# Shaping a minibinder for phosphopantetheine adenylyltransferase

The target is phosphopantetheine adenylyltransferase: MTIALFPGSFDPITNGHVETAKKAAQMFDKVFVVAMTNTSKKYLFTAEERTAFAKDALKNISNIEVLEKPEELTVKLAHELKANVIVRGVRNSADFLYEQEIAGINKRLAPDINTVLLFSSPDNSFVASSMIKELARFDEDVSQFLPIKAAKALRKKLRHE

The starting minibinder is: SRRRRKRKAFYRILKQFVKDHAPGFADAMEFVSEDDEDEIKRIGRRLIKKTGSPLLRKLLRKL

Modelled complex:
Amino acid sequence: MTIALFPGSFDPITNGHVETAKKAAQMFDKVFVVAMTNTSKKYLFTAEERTAFAKDALKNISNIEVLEKPEELTVKLAHELKANVIVRGVRNSADFLYEQEIAGINKRLAPDINTVLLFSSPDNSFVASSMIKELARFDEDVSQFLPIKAAKALRKKLRHE
Amino acid sequence: SRRRRKRKAFYRILKQFVKDHAPGFADAMEFVSEDDEDEIKRIGRRLIKKTGSPLLRKLLRKL
């Protein structure tokens, strides 16, 4: 049984994140999608909101389980979940270089865990989640980049800023 | 104002775009103030010319 861990902030989950999770679900027997919370970071959405958006967006994929966890070493979380693979998505060469460095550190910390990088499709590779937030602040309609509940929540949240 | 909010959002979009797609502009971007509308528009036009970005063209027209 192969178990993958897909950790991230998911603030909020984007269509790019959904694509990565779906690809991982096709490759592994089970996938944990885990909304991580670092108390030193400011998020647009609460951990409960981020997790709820991810659960709704992924609800029709039977081998995905969505969790929320306080931030910890990714390899420690992988061991807790009995995951043997860490999955991350990459949109461009900058993402690749960053994820390659992190994967090297994680392999040194836990030699039994491998990292798999999944490439975004062209449709999902151009716009980062941080850029989506700023596009919404620019009064652009960003619903094309986000699952429907996340898109509605983003519009509502920015109306009150 | 709405215009000020859109300008600040555009500035932050440019910073992220440079980071992701045009790292050679990082030094120039560092010296552009989010309050300097003329410089923001000018670096936006340079990035459009260099990259051909349809997104930046659309946003600049709406600014």

Every structure described here, and every gain, loss or lack of change, is computed rather than measured.

## The binder's framework and the flanks of its binding face

The first design makes three binder mutations, F25V, I43M and L56I, at positions with no lasting contact with the target. It is predicted to bind more tightly and becomes the incumbent, the best design so far and the base for further mutations. The new residues also stay clear of the target, so contacts do not explain the gain.

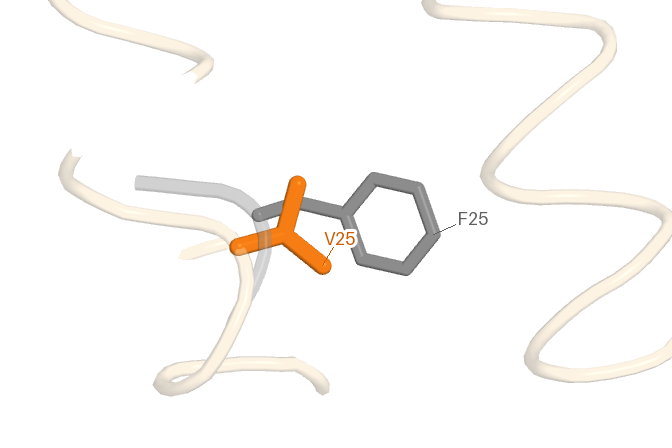
F25V is shown with the old side chain in gray and the new in orange; target residues, blue in these close-ups, are too distant to appear. Each close-up shows one of several predicted models, with close polar atoms joined by dashes; the text goes by what most predictions agree on, which may be fewer bonds.

Next come F10L, A26K and D27A. The binder's Phe10, in helix 1, rests against the target's Phe138, while the two helix 2 positions lie off the interface. The calculation strongly disfavors this design and finds no reliable binding arrangement. Losing a contact between aromatic rings is a plausible cause, though the other mutations may contribute.

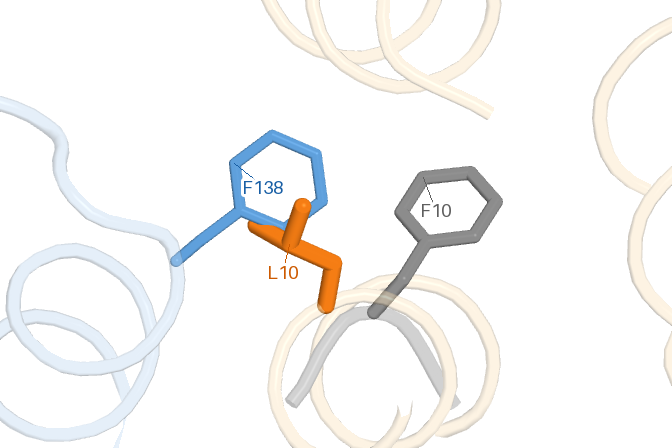
F10L is placed on the incumbent's pose beside the target's Phe138.

Q16N, P23E and K62R follow. The binder's Gln16 touches the target's Met131, and its Pro23 sits in a loop without a target partner. Its Lys62 leans on the target's Phe138 and forms a salt bridge, a pairing of opposite charges, with Glu140. Predicted binding is far weaker. The complex is too uncertain to show which mutation is responsible.

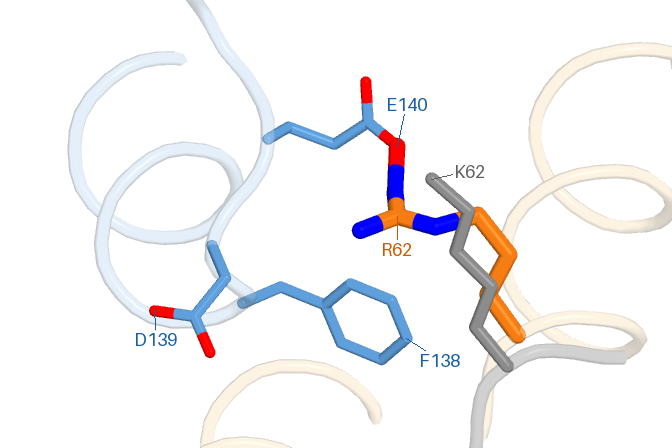
K62R appears with the target's Phe138, Asp139 and Glu140.

Another design pairs Q16V with K58H, replacing the glutamine beside the target's Met131 and a helix 4 lysine that bridges to the target's Glu140. The modelled interaction gets weaker. Valine still touches Met131, but histidine offers Glu140 a hydrogen bond in place of the salt bridge. Histidine is mostly uncharged, so lost attraction could be the reason, although the valine may also matter.

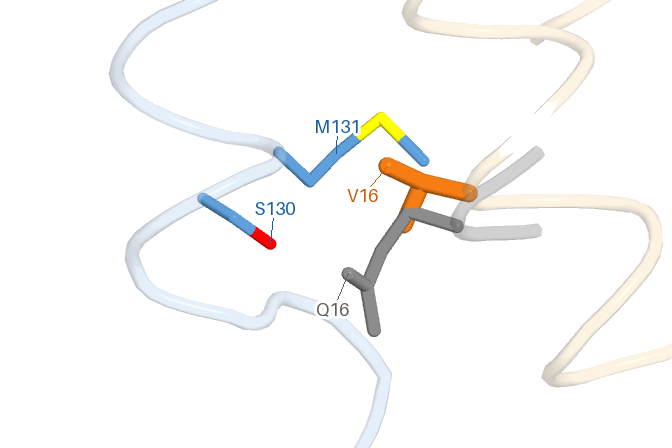
Q16V is drawn near the target's Ser130 and Met131.

K49E and K58R change a helix 3 lysine away from the interface and, again, the partner of the target's Glu140. Predicted binding is about the same, and the incumbent stays. Arginine preserves the salt bridge and the new glutamate has no steady target contact, which suggests that either positive side chain can serve at position 58.

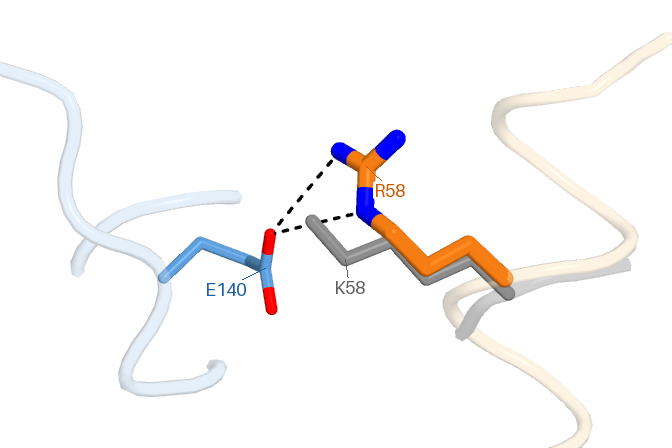
K58R faces the target's Glu140.

## Around the target's Phe138 and Arg91

F10M and K62R alter two binder residues that touch the target's Phe138, the lysine also pairing with its Glu140. This design is predicted to bind much more weakly, and no dependable pose emerges. Methionine lacks phenylalanine's flat ring and arginine has a bulkier tip than lysine, so either could disturb the packing.

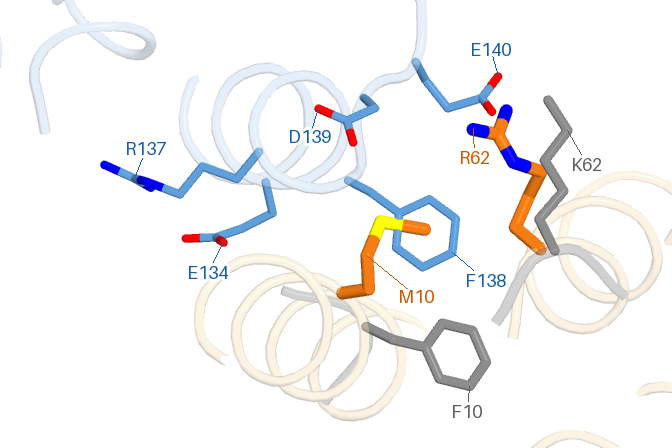
K62R and F10M are overlaid on the incumbent's pose near the target's Glu134, Arg137, Phe138, Asp139 and Glu140.

With D20Q and L63I, the binder swaps an aspartate that bridges to the target's Arg91 and a terminal leucine that lies against the target's Phe138. The calculation disfavors the pair. Isoleucine keeps the Phe138 contact, but glutamine only grazes the target's Asn92 and Phe126. Elsewhere, the binder's Gln16 gains contact with the target's Ser130 and a hydrogen bond to the Met131 backbone, and the binder's His21 meets Phe126. The lost salt bridge may outweigh these additions, though D20Q is not tested alone.

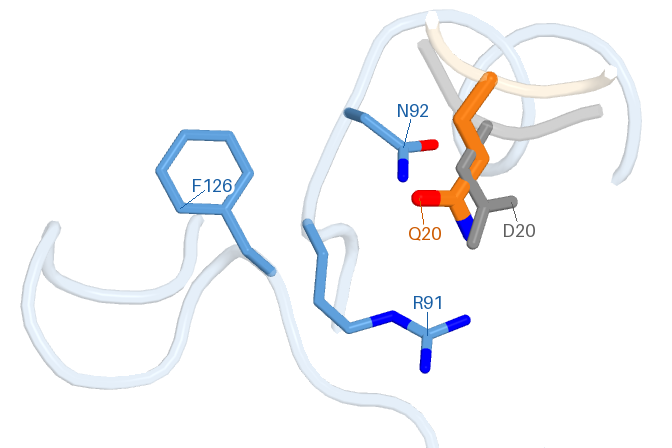
D20Q is shown with the target's Arg91, Asn92 and Phe126.

## Along the target's helix, from Ser130 to Phe138

K6Y and I13M both fall in binder helix 1. Lys6 touches the target's Phe138, and Ile13 nestles among the target's Met131, Glu134 and Leu135. The modelled interaction becomes far weaker, with no trustworthy placement of the binder. A bulky tyrosine or a longer, flexible methionine may fit this surface poorly.

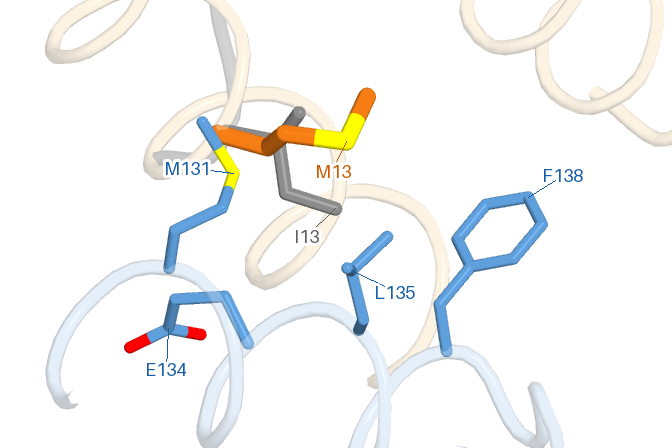
I13M is set on the incumbent's pose among the target's Met131, Glu134, Leu135 and Phe138.

A9V and I13V change that same isoleucine and the alanine one turn earlier, which sits against the target's Arg137 and Phe138. The design is heavily disfavored by the calculation, and its contacts cannot be read with confidence. Valine adds bulk at position 9 and removes it at 13, so crowding and an unfilled gap are both possible.

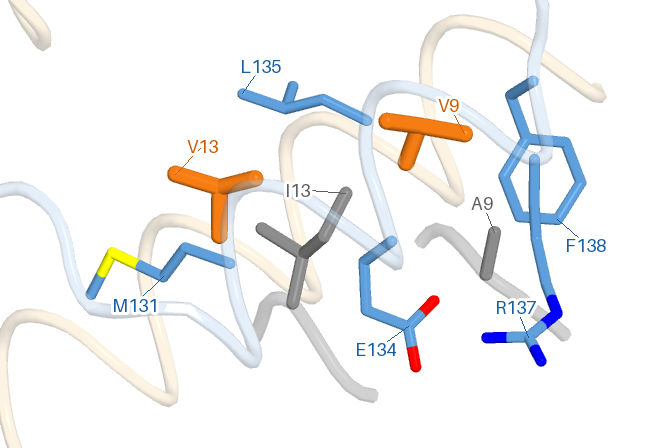
I13V and A9V appear beside the target's Met131, Glu134, Leu135, Arg137 and Phe138.

In binder helix 4, L59N and K62A replace a leucine touching the target's Leu135, Phe138 and Glu140, and the lysine that shares the latter two partners. Predicted binding drops sharply, leaving no well-defined complex. Polar asparagine probably suits this greasy patch poorly, and alanine cannot make a salt bridge.

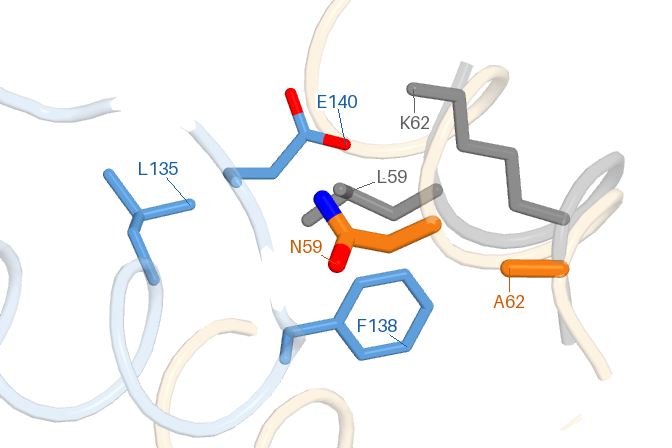
L59N and K62A are placed on the incumbent's pose with the target's Leu135, Phe138 and Glu140.

L59N then appears with A9G, so two of the binder's contacts with the target's Phe138 change together. The calculation gives much weaker binding and no convincing pose. Suspicion of the asparagine grows, but glycine also removes a packing methyl group and tends to destabilize helices.

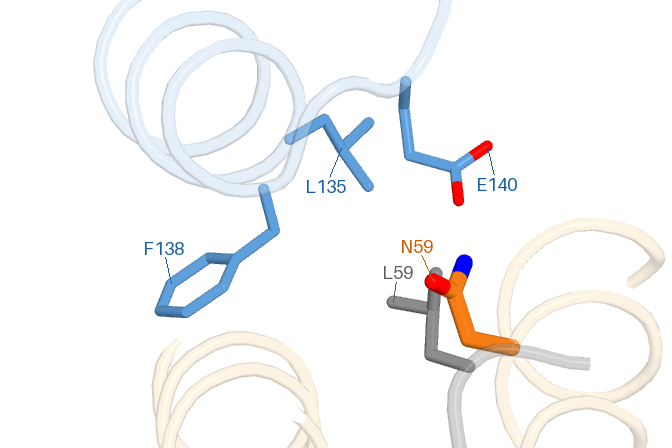
L59N is drawn against the target's Leu135, Phe138 and Glu140.

I13V and K58R revisit the isoleucine at the target's Met131, Glu134 and Leu135, and the lysine at its Glu140. This combination is predicted to bind far more weakly. Yet both new residues keep the old partners. The binder's Gln16 even reaches the target's Ala128, and the binder's His21 gains packing and a hydrogen bond with the target's Phe126. Since K58R was part of a neutral design, I13V is the likelier cause: with one carbon fewer, valine may touch the same neighbors while filling the space less well.

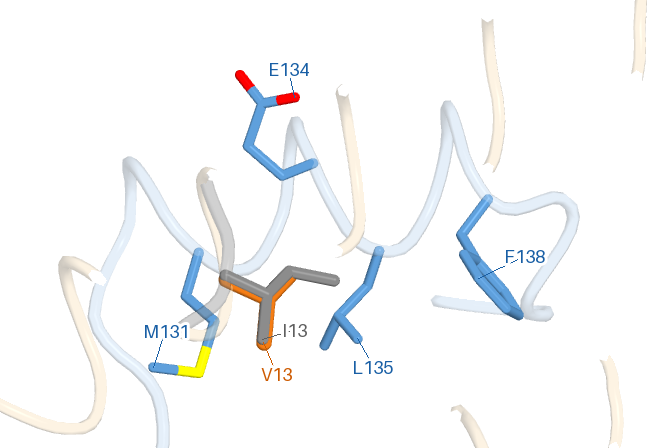
I13V sits among the target's Met131, Glu134, Leu135 and Phe138.

Q16L and K49E replace the glutamine at the target's Met131 and the outlying helix 3 lysine. The modelled interaction gets stronger, and both mutations enter the incumbent. Leucine lies against the target's Ser130 as well as Met131, while the glutamate stays off the interface. K49E was also in the neutral design, so Q16L probably supplies the gain. Leucine's nonpolar side chain suits methionine and reaches farther than the valine tried earlier.

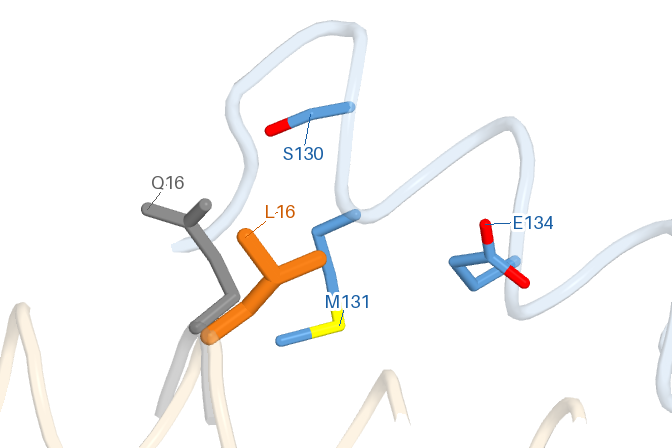
Q16L is shown beside the target's Ser130, Met131 and Glu134.

## The target's Glu140 and Glu134, and the binder's periphery

On this incumbent, A26K and K58R change a helix 2 alanine with no target partner and the lysine paired with the target's Glu140. The calculation sees little difference, and neither is kept. The new lysine makes no lasting target contact and arginine again holds the salt bridge, consistent with charge mattering more than shape at position 58.

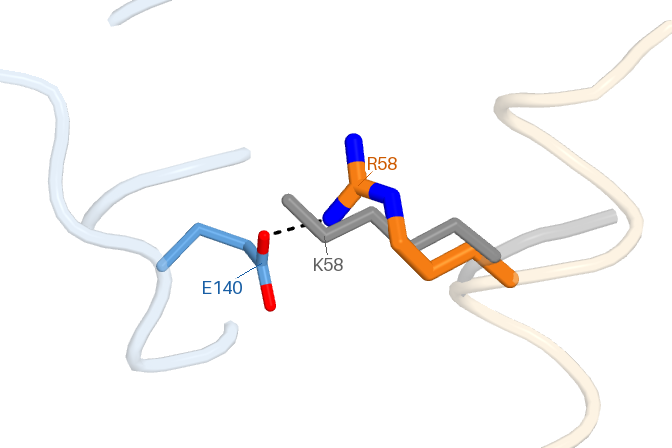
K58R is drawn with the target's Glu140.

L16V, K58E and L63Q alter the binder's contacts with, respectively, the target's Ser130 and Met131, its Glu140, and its Phe138. Binding is predicted to be much weaker, and the binder's position is left uncertain. Each mutation could contribute: valine has less reach, glutamate should repel Glu140, and glutamine puts a polar group by an aromatic ring.

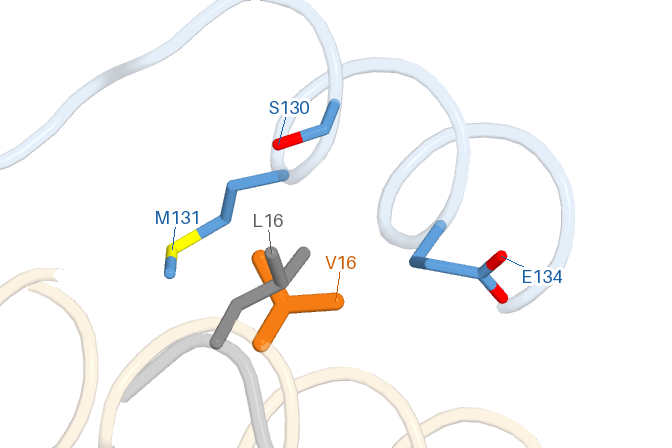
L16V appears near the target's Ser130, Met131 and Glu134.

A28E and P54E replace residues in binder helices 2 and 4, neither in steady contact with the target. The calculation favors this design, and it becomes the incumbent. Neither glutamate engages the target, so contacts offer no explanation. Removing a proline might steady helix 4, or the acids might offset the binder's many positive charges.

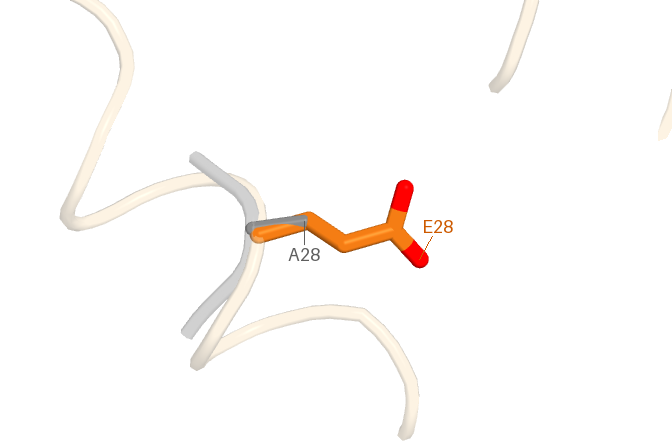
A28E is shown with no target residue near enough to draw.

R12M and I13H change adjacent helix 1 residues. The binder's Arg12 packs and forms a salt bridge with the target's Glu134, while lying near the target's like-charged Arg137. The binder's Ile13 touches the target's Met131, Glu134 and Leu135. The modelled interaction weakens greatly, with no credible pose. Any relief from repulsion is presumably outweighed by losing the salt bridge, putting a polar ring in a largely nonpolar spot, or both.

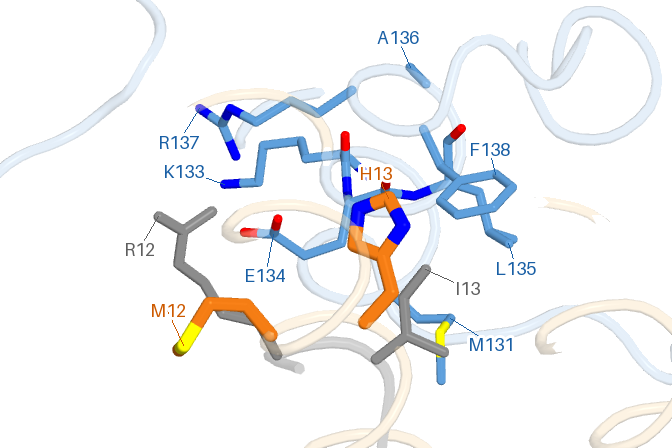
I13H and R12M are overlaid on the incumbent's pose, with target residues including Met131, Glu134, Leu135, Arg137 and Phe138.

## The whole interface

The best design carries L56I, I43M and F25V, then Q16L and K49E, then A28E and P54E. It is predicted to bind far more tightly than the starting design, with a confidently modelled interface.

Its sequence is: SRRRRKRKAFYRILKLFVKDHAPGVADEMEFVSEDDEDEIKRMGRRLIEKTGSELIRKLLRKL

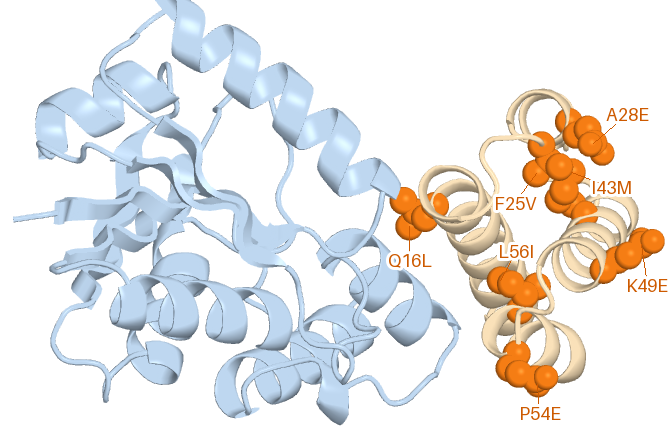
The final complex shows the target in pale blue and the binder in pale orange, with side chains that differ from the start as orange spheres.

The predictions favor a binder that surrounds the target's Phe138, here using Lys6, a small Ala9, an aromatic Phe10, Leu59, Lys62 and Leu63. Along the target's Ser130, Met131, Glu134 and Leu135, they favor nonpolar side chains of a particular size: isoleucine at binder position 13 and leucine at 16.

Around that patch, they favor complementary charges. The binder's Arg2 and Arg5 pair with the target's Asp139, and likewise Arg12 with Glu134, Asp20 with Arg91, and Lys58 and Lys62 with Glu140. Arginine appears acceptable at 58, whereas both designs with arginine at 62 are strongly disfavored.

Because mutations always come in groups, the lessons for single positions are inferences. The calculations argue against resizing the binder's Ala9 or Ile13, removing the ring of Phe10, making Leu59 or Leu63 polar, or giving up salt bridges. The designs they favor keep these features, while adding nonpolar contact at the target's Met131 or changing the binder away from the interface.